# Side-chain swaps in a minibinder against a Bacillaceae acyl-CoA thioesterase

The binder covered a surface of a Bacillaceae acyl-CoA thioesterase made up of an N-terminal strand, two neighbouring helical segments and the loop between them. The first strand of this 77-residue minibinder paired with the target's strand, while its second helix lay across the helices and loop. All structures and binding outcomes here were computed, and none was measured.

Target sequence: MGKSSIRGNEYQTKVNFGDCDPAGIVFYPNFYRWMDQSTHHYFTALGHPTSHLVMKEKIGMPIVEAKCQFHSPLLFDDIVTIHSTIIEMKNKVFTINHDFYKDGKKVAGGYEVRVWCDMSSENMKAVTIPNDIRNAINHTESLV

Starting binder: GEVHTVVQFLYVPADEVDSAIAKFRKYAGELDPGAKLEAEKAADDQIKVRVSYTSDSEYEAEEAIAAIFRELRKLVN

The two are predicted to dock like this:
């Protein structure tokens, strides 16, 4: 029907009692936790799970900037769907966008800026994103 | 065990979507009992893929799910 559809990754989670503040609304740091989890799922779906990257390849993706804007509250028992897309890819850095939906309506939006880092030594070192990773991302985002 | 689920949308040329879904569903029938793969057309040139794996180990599930997605990409290349 429509021409455009959801890009990248879809991560769905349910708001638990422990995710809420005393006002009964999701405690805002949980949006950042969910952005992190959605990025994890994105890389699993690329075929390059972040746990494998860290434990087997000694590659990390530390965040250097993250932001989230909140438009509508999420409440206990809500089902939230997060759509994540990589919107910018530089040589050693990428930006992943996260849009949060409840009942088909956007309730929040944010992004993470992450660096591809070699963690095999005492100090983390930013390194070039490998071609196989770059190619997988480009095919997922229809950027090639 | 705990069910782990990952969903991603894959671009496939519009004239190949139906055949790609058929290949995915055939592959789904060959998966180990702990794994499940569902595929449906999301747009003229796009397939929504849902992969699930049941395990008490998040690491095992991530590796298994990632391996399935790698196979799906081979089936459409």
């Amino acid at each position: 029907m429509g021409k455009s559809s959801i890009r990248g990754n879809e991560y769905q989670t349910k708001v638990n009692f422990g995710d809420c503040d005393p006002a009964g609304i999701v405690f805002y740091p949980n949006f950042y936790r969910w952005m992190d989890q959605s990025t994890h799922h994105y890389f699993t779906a690329l075929g390059h799970p972040t746990s494998h990257l860290v434990m087997k390849e000694k590659i990390g993706m530390p965040i250097v900037e993250a932001k989230c804007q909140f438009h509508s509250p999420l409440l206990f028992d809500d089902i939230v769907t997060i759509h994540s897309t990589i919107i910018e890819m530089k040589n050693k850095v990428f930006t992943i966008n996260h849009d949060f939906y409840k009942d088909g309506k956007k309730v929040a939006g944010g992004y993470e800026v992450r660096v591809w880092c070699d963690m095999s030594s005492e100090n983390m070192k930013a390194v070039t994103i490998p071609n196989d990773i770059r190619n997988a991302i480009n095919h997922t985002e229809s950027l090639v | 065990g705990e069910v782990h689920t990952v969903v991603q949308f894959l671009y496939v040329p519009a004239d190949e979507v139906d055949s790609a879904i058929a290949k995915f569903r055939k592959y789904a029938g060959e998966l180990d009992p702990g794994a499940k793969l569902e595929a449906e057309k999301a747009a003229d040139d796009q397939i929504k893929v849902r992969v699930s794996y049941t395990s008490d180990s998040e690491y095992e599930a991530e590796e298994a799910i990632a391996a399935i997605f790698r196979e799906l990409r081979k089936l459409v290349n």

Each step applied its swaps to the parent, meaning the best design so far.

## The second helix and the target's loop

Step 1, E62M+F69L, was predicted to weaken binding greatly. Binder Glu62 had rested against target Pro49 and hydrogen-bonded to target Ser51, while binder Phe69 covered target Ala45. The variant could not be placed reliably. Methionine lacks the carboxylate and leucine offers less surface than a phenyl ring, so either swap may have contributed.

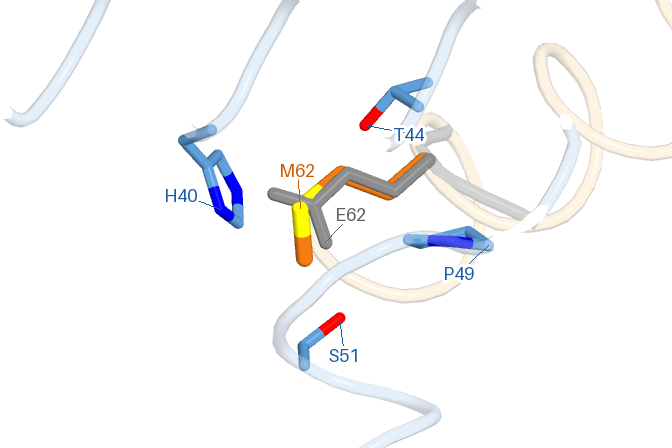
E62M overlaid on the parent's pose near target Pro49 and Ser51, with the old side chain gray, the new one orange and target residues blue. Here and below, any dashes link polar atoms that lie close in one sampled model; some don't hold up in repeat predictions, and the text doesn't count them.

In step 2, A66K+R70A underperformed badly in silico. Binder Ala66 had sat against target Gly47 and Pro49, and binder Arg70 had hydrogen-bonded to that glycine's backbone. No convincing complex emerged, perhaps because lysine crowded a close approach or because alanine could not replace arginine's bond.

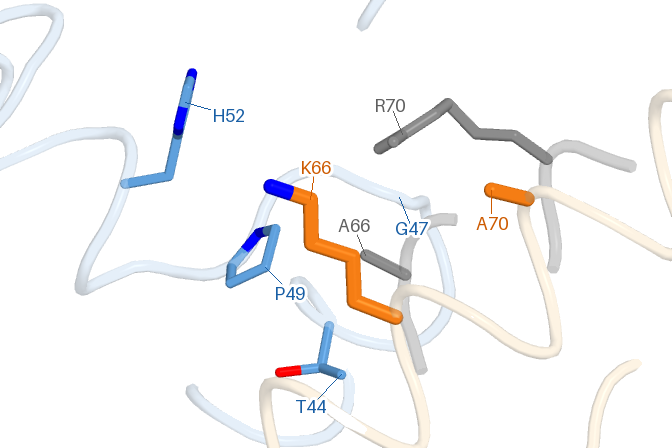
A66K+R70A beside target Gly47, Pro49 and His52.

With E62P+A66M in step 3, the modelled interaction got much weaker. Both original binder residues had touched target Pro49, and the variant's position was uncertain. Proline can distort a helix, and methionine may have been too bulky for the space beside the target's loop.

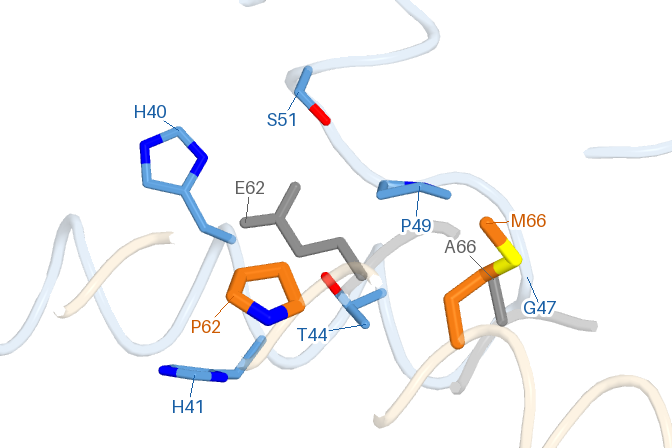
E62P+A66M with target Thr44, Gly47, Pro49 and Ser51.

Step 4, Q46E+E62D, was expected to enhance affinity and became the parent. On the binder's third strand, Gln46 had hydrogen-bonded to the backbone of target Ile6, whereas Glu46 formed a salt bridge with target Arg7. Binder Asp62 stayed against target Pro49, though without the bond to target Ser51 in this model. The strand pairing also shifted: binder Phe9 gained a backbone bond with target Arg7, and binder Val7 lost one to target Asn9. The new charge pair was a plausible cause, but neither swap was tested alone.

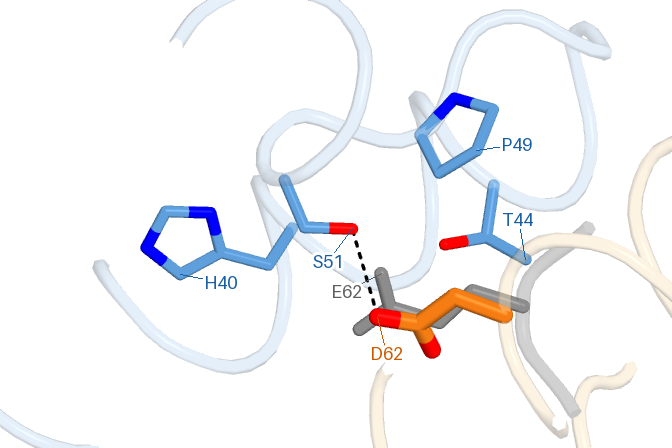
E62D near target Thr44, Pro49 and Ser51.

Y59F+R70W, in step 5, was predicted to bind far worse than this new parent. Binder Tyr59 had leaned on target Ser51 and Met55, and binder Arg70 had bonded to the backbone of target Gly47. The variant found no dependable placement. Losing the hydroxyl, or exchanging a flexible hydrogen-bond donor for a rigid ring, might explain this.

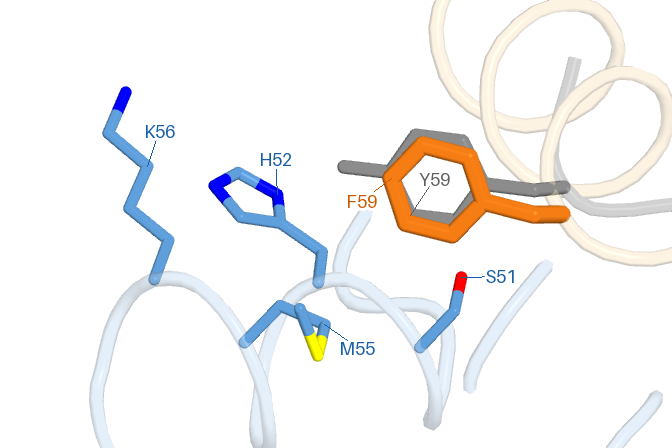
Y59F among target Ser51, His52, Met55 and Lys56.

## The rim and positions beyond it

Step 6 introduced P13Y+R73S, which was expected to reduce affinity sharply. Binder Pro13 had touched target Lys3, and binder Arg73 had hydrogen-bonded to the backbone of target Ala45 and Leu46. New contacts could not be assigned. Serine was probably too short for those bonds, and removing proline may have loosened the binder's loop.

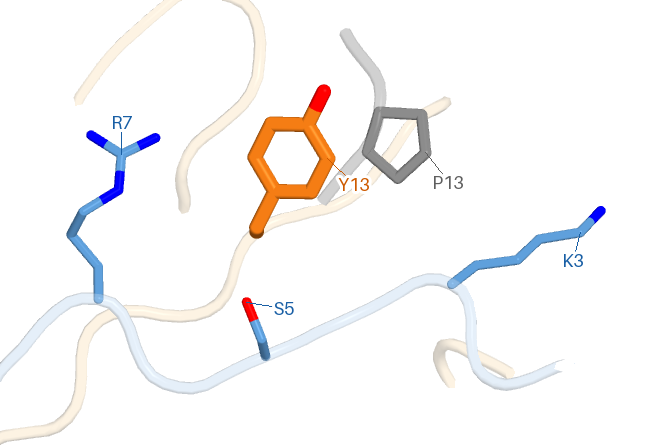
P13Y overlaid on the parent's pose near target Lys3, Ser5 and Arg7.

In step 7, A35S+K36R outperformed the parent in silico and was carried forward. Both positions lay on the binder's second strand, without persistent target contact before or after. Elsewhere, binder Phe9 lost its packing against target Gly8. The contacts did not explain the gain.

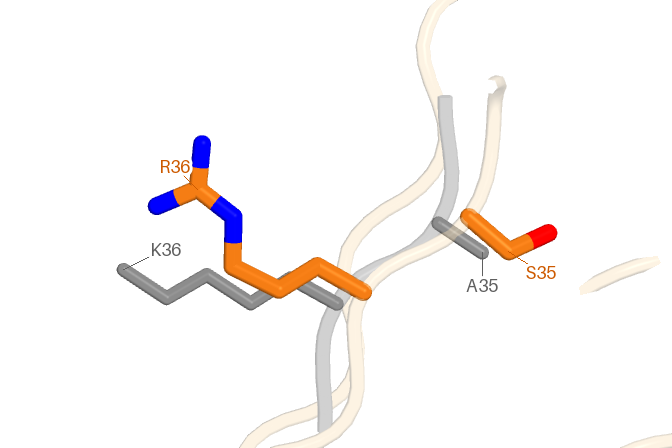
A35S+K36R, with no target residue near enough to draw.

## The first strand and its surroundings

Step 8, Q8G+A22R, made the modelled interaction much weaker. Binder Gln8 had lain against target Ile6 and Ala45, while Ala22, in the binder's first helix, had no lasting target contact. With no trustworthy arrangement for the variant, the effects of removing one side chain and enlarging another could not be separated.

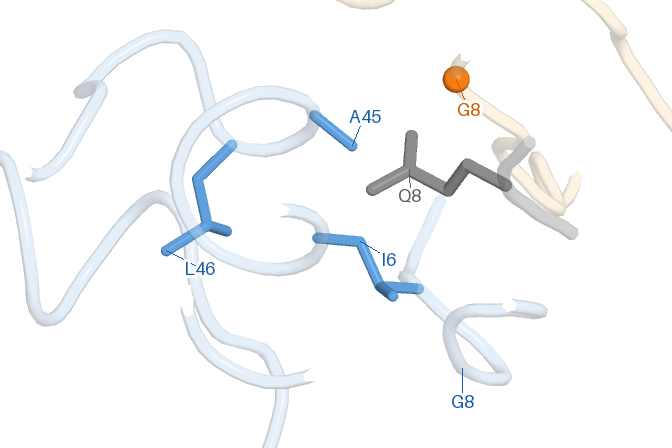
Q8G overlaid on the parent's pose beside target Ile6, Gly8 and Ala45.

For step 9, Q8G+E16K was predicted to weaken binding severely. Besides trimming binder Gln8, it reversed the charge of binder Glu16, a loop residue that had formed a salt bridge with target Lys3. The complex was poorly defined, and repulsion between the lysines was one possible reason.

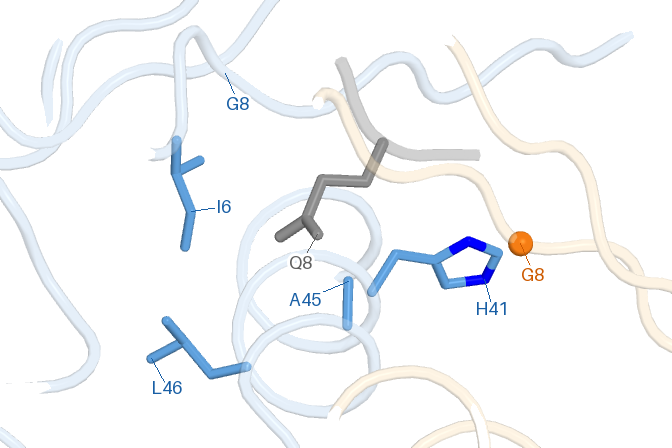
Q8G superimposed on the parent's pose near target Ile6, His41 and Ala45.

Q8G+E58Q underperformed by a wide margin in silico in step 10. Binder Glu58, in the second helix, had held no stable contact with the target, and the variant had no settled position. Removing binder Gln8's packing or changing the helix's charge could have mattered, but the contacts could not decide between them.

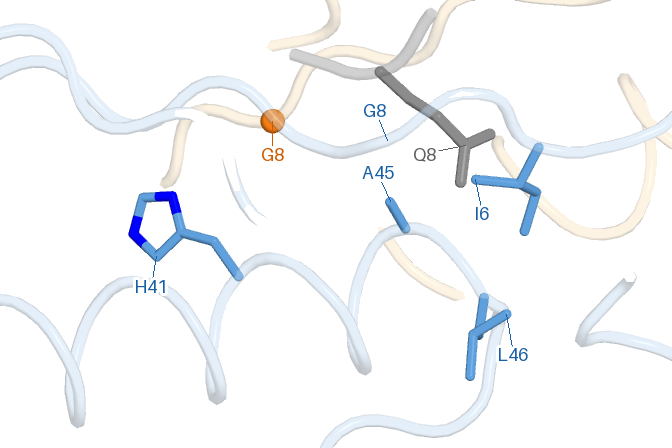
Q8G laid over the parent's pose with target Gly8, Ala45 and Leu46.

Step 11, L10V+E63R, was predicted to bind much worse. Binder Leu10 had touched target Ile6, and binder Glu63 had both packed against and hydrogen-bonded to target His52. No reliable new contacts were available. Valine's shorter reach may have cost packing, and arginine may have suited the histidine less well than a carboxylate.

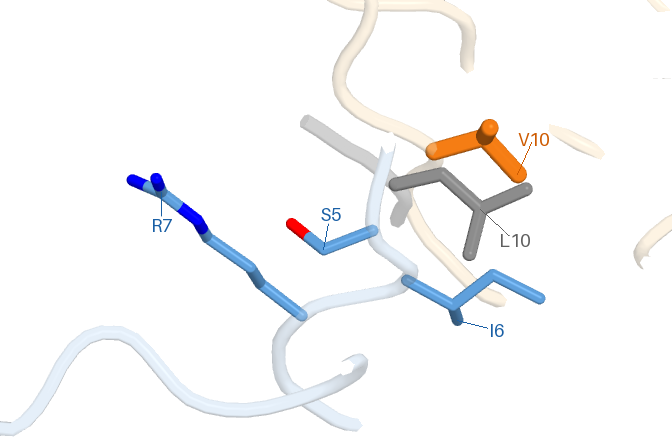
L10V alongside target Ser5, Ile6 and Arg7.

## The middle and end of the second helix

In step 12, V7L+A66M was expected to reduce affinity greatly. Binder Val7 had paired through its backbone with target Glu10, and binder Ala66 had fitted against target Gly47 and Pro49. The variant's placement was unresolved. Leucine favors strands less than valine does, and methionine again raised the possibility of crowding.

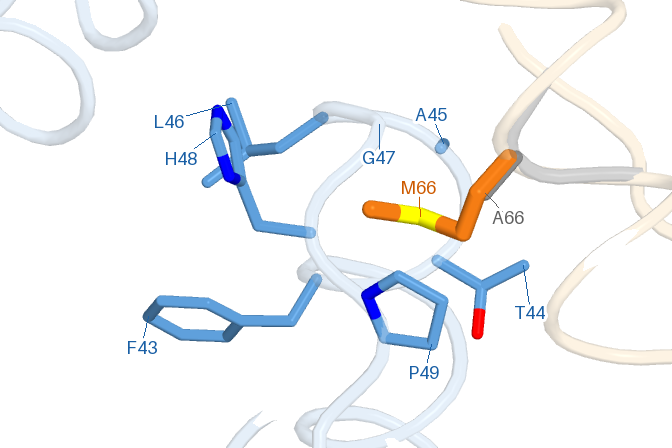
A66M overlaid on the parent's pose near target Thr44, Gly47 and Pro49.

After A66V+N77Y in step 13, the modelled interaction got far weaker. The binder's terminal Asn77 had hydrogen-bonded to target Lys3 and Ser4, and the variant yielded no credible complex. Even valine may have been too large at binder position 66, although disrupting the terminal bonds could also account for the result.

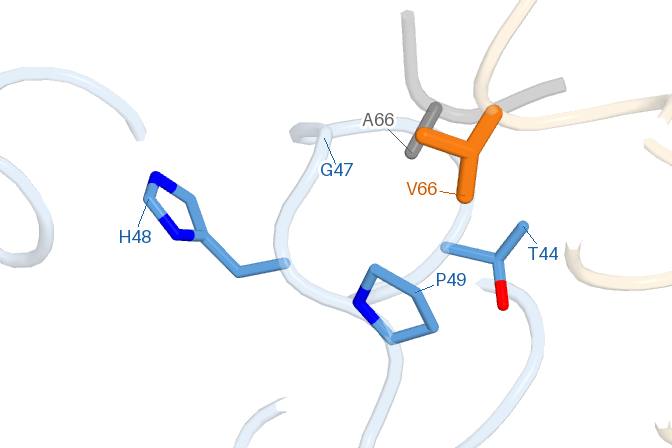
A66V facing target Gly47, His48 and Pro49.

Step 14, R73E+V76A, underperformed heavily in silico. Binder Arg73 had hydrogen-bonded to the backbone of target Leu46, and binder Val76 had touched target Ser4. Neither replacement kept a consistent contact. Glutamate cannot donate a hydrogen bond to a carbonyl and alanine has less reach, which probably explained those losses. A new bond from binder Thr5's backbone to target His41 apparently did not compensate.

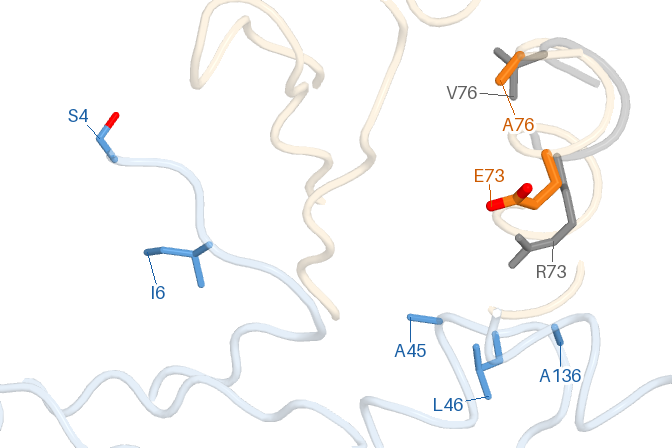
R73E+V76A with target Ser4, Ile6, Leu46 and Ala136.

## Where strand and helix meet the target

Q8I+D62L, in step 15, was predicted to weaken binding drastically. Binder Gln8 had contacted target Ile6 and Ala45. In this parent, binder Asp62 both touched target Pro49 and hydrogen-bonded to target Ser51. The variant could not be positioned with confidence. Both swaps replaced polar groups with hydrocarbon, and losing the serine bond may have contributed.

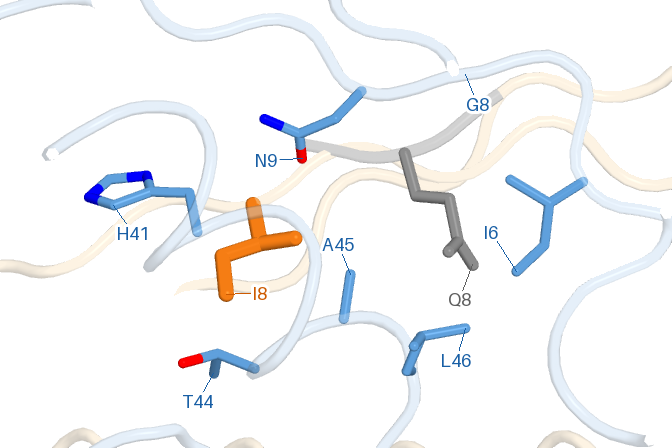
Q8I overlaid on the parent's pose among target Ile6, Gly8, Asn9 and Ala45.

Step 16, Q8G+A14P, was predicted to strengthen binding greatly and became the parent. Where glutamine had packed against target Ile6 and Ala45, binder Gly8 only grazed target Gly8, Asn9 and Ala45. Binder Phe9 gained packing with target Gly8 and Asn9, as did binder Glu16 with target Lys3. Binder Phe9 and Glu46 both stopped packing against target Arg7. Binder position 14, in a loop, had no regular target contact as alanine or proline.

Glycine may have let the strands settle together while proline stiffened the adjoining loop. However, Q8G had appeared in three variants predicted to bind far worse, and A14P was never tried alone. Glycine was thus compatible with a good modelled interface here, but could not be given the credit.

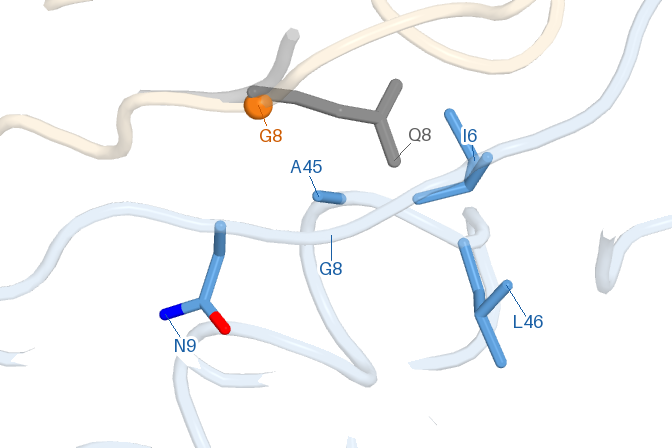
Q8G beside target Ile6, Gly8, Asn9 and Ala45.

In step 17, F9L+A66L was predicted to bind far worse. Binder Phe9 had made backbone bonds with target Arg7 and Gly8 and lain along target Gly8, Asn9 and Glu10. The variant had no well-defined binding mode. Leucine may have been a poor substitute for the flat ring, or too bulky where binder Ala66 met the target's loop.

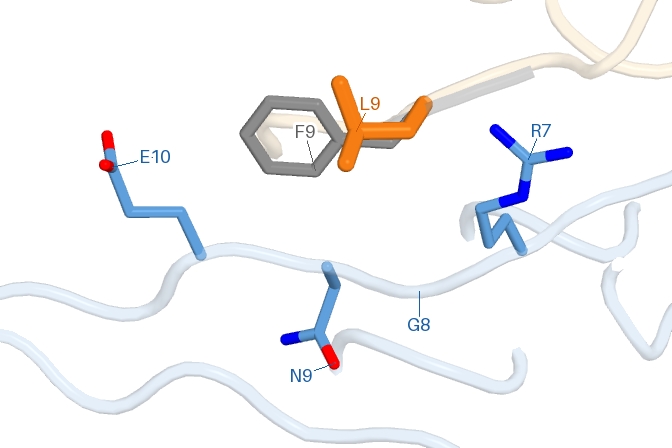
F9L overlaid on the parent's pose along target Arg7, Gly8, Asn9 and Glu10.

## The whole interface

The best design came from step 16 and carried Q8G+A14P+A35S+K36R+Q46E+E62D. It far outperformed the starting binder in silico, and its interface was predicted with confidence.

Final binder: GEVHTVVGFLYVPPDEVDSAIAKFRKYAGELDPGSRLEAEKAADDEIKVRVSYTSDSEYEADEAIAAIFRELRKLVN

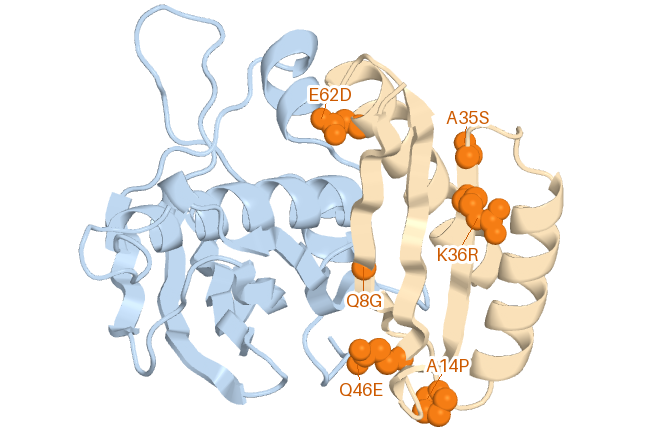
The final complex, with the target pale blue, the binder pale orange and side chains differing from the start as orange spheres.

The predictions favored a binder strand that paired with the target's N-terminal strand through the backbones of binder Val7, Phe9 and Tyr11, with hydrophobic packing from binder Val6 and Leu10. Glycine at binder position 8 was favored only alongside proline at 14. Complementary charges flanked this pairing: binder Glu16 met target Lys3, binder Asp45 and Glu46 met target Arg7, and binder Lys48 met target Glu10.

On the binder's second helix, the favored design kept a small Ala66 against the target's loop, carboxylates at 62 and 63 for target Ser51 and His52, and aromatic rings at 59 and 69. Binder Arg70 and Arg73 reached the target's backbone, while binder Val76 and Asn77 met its N-terminus.

Because the swaps came in pairs, these individual preferences remained inferences. The predictions argued most consistently against enlarging binder Ala66, and also against reversing interface charges, replacing the backbone-binding arginines or trading the phenylalanines for leucine.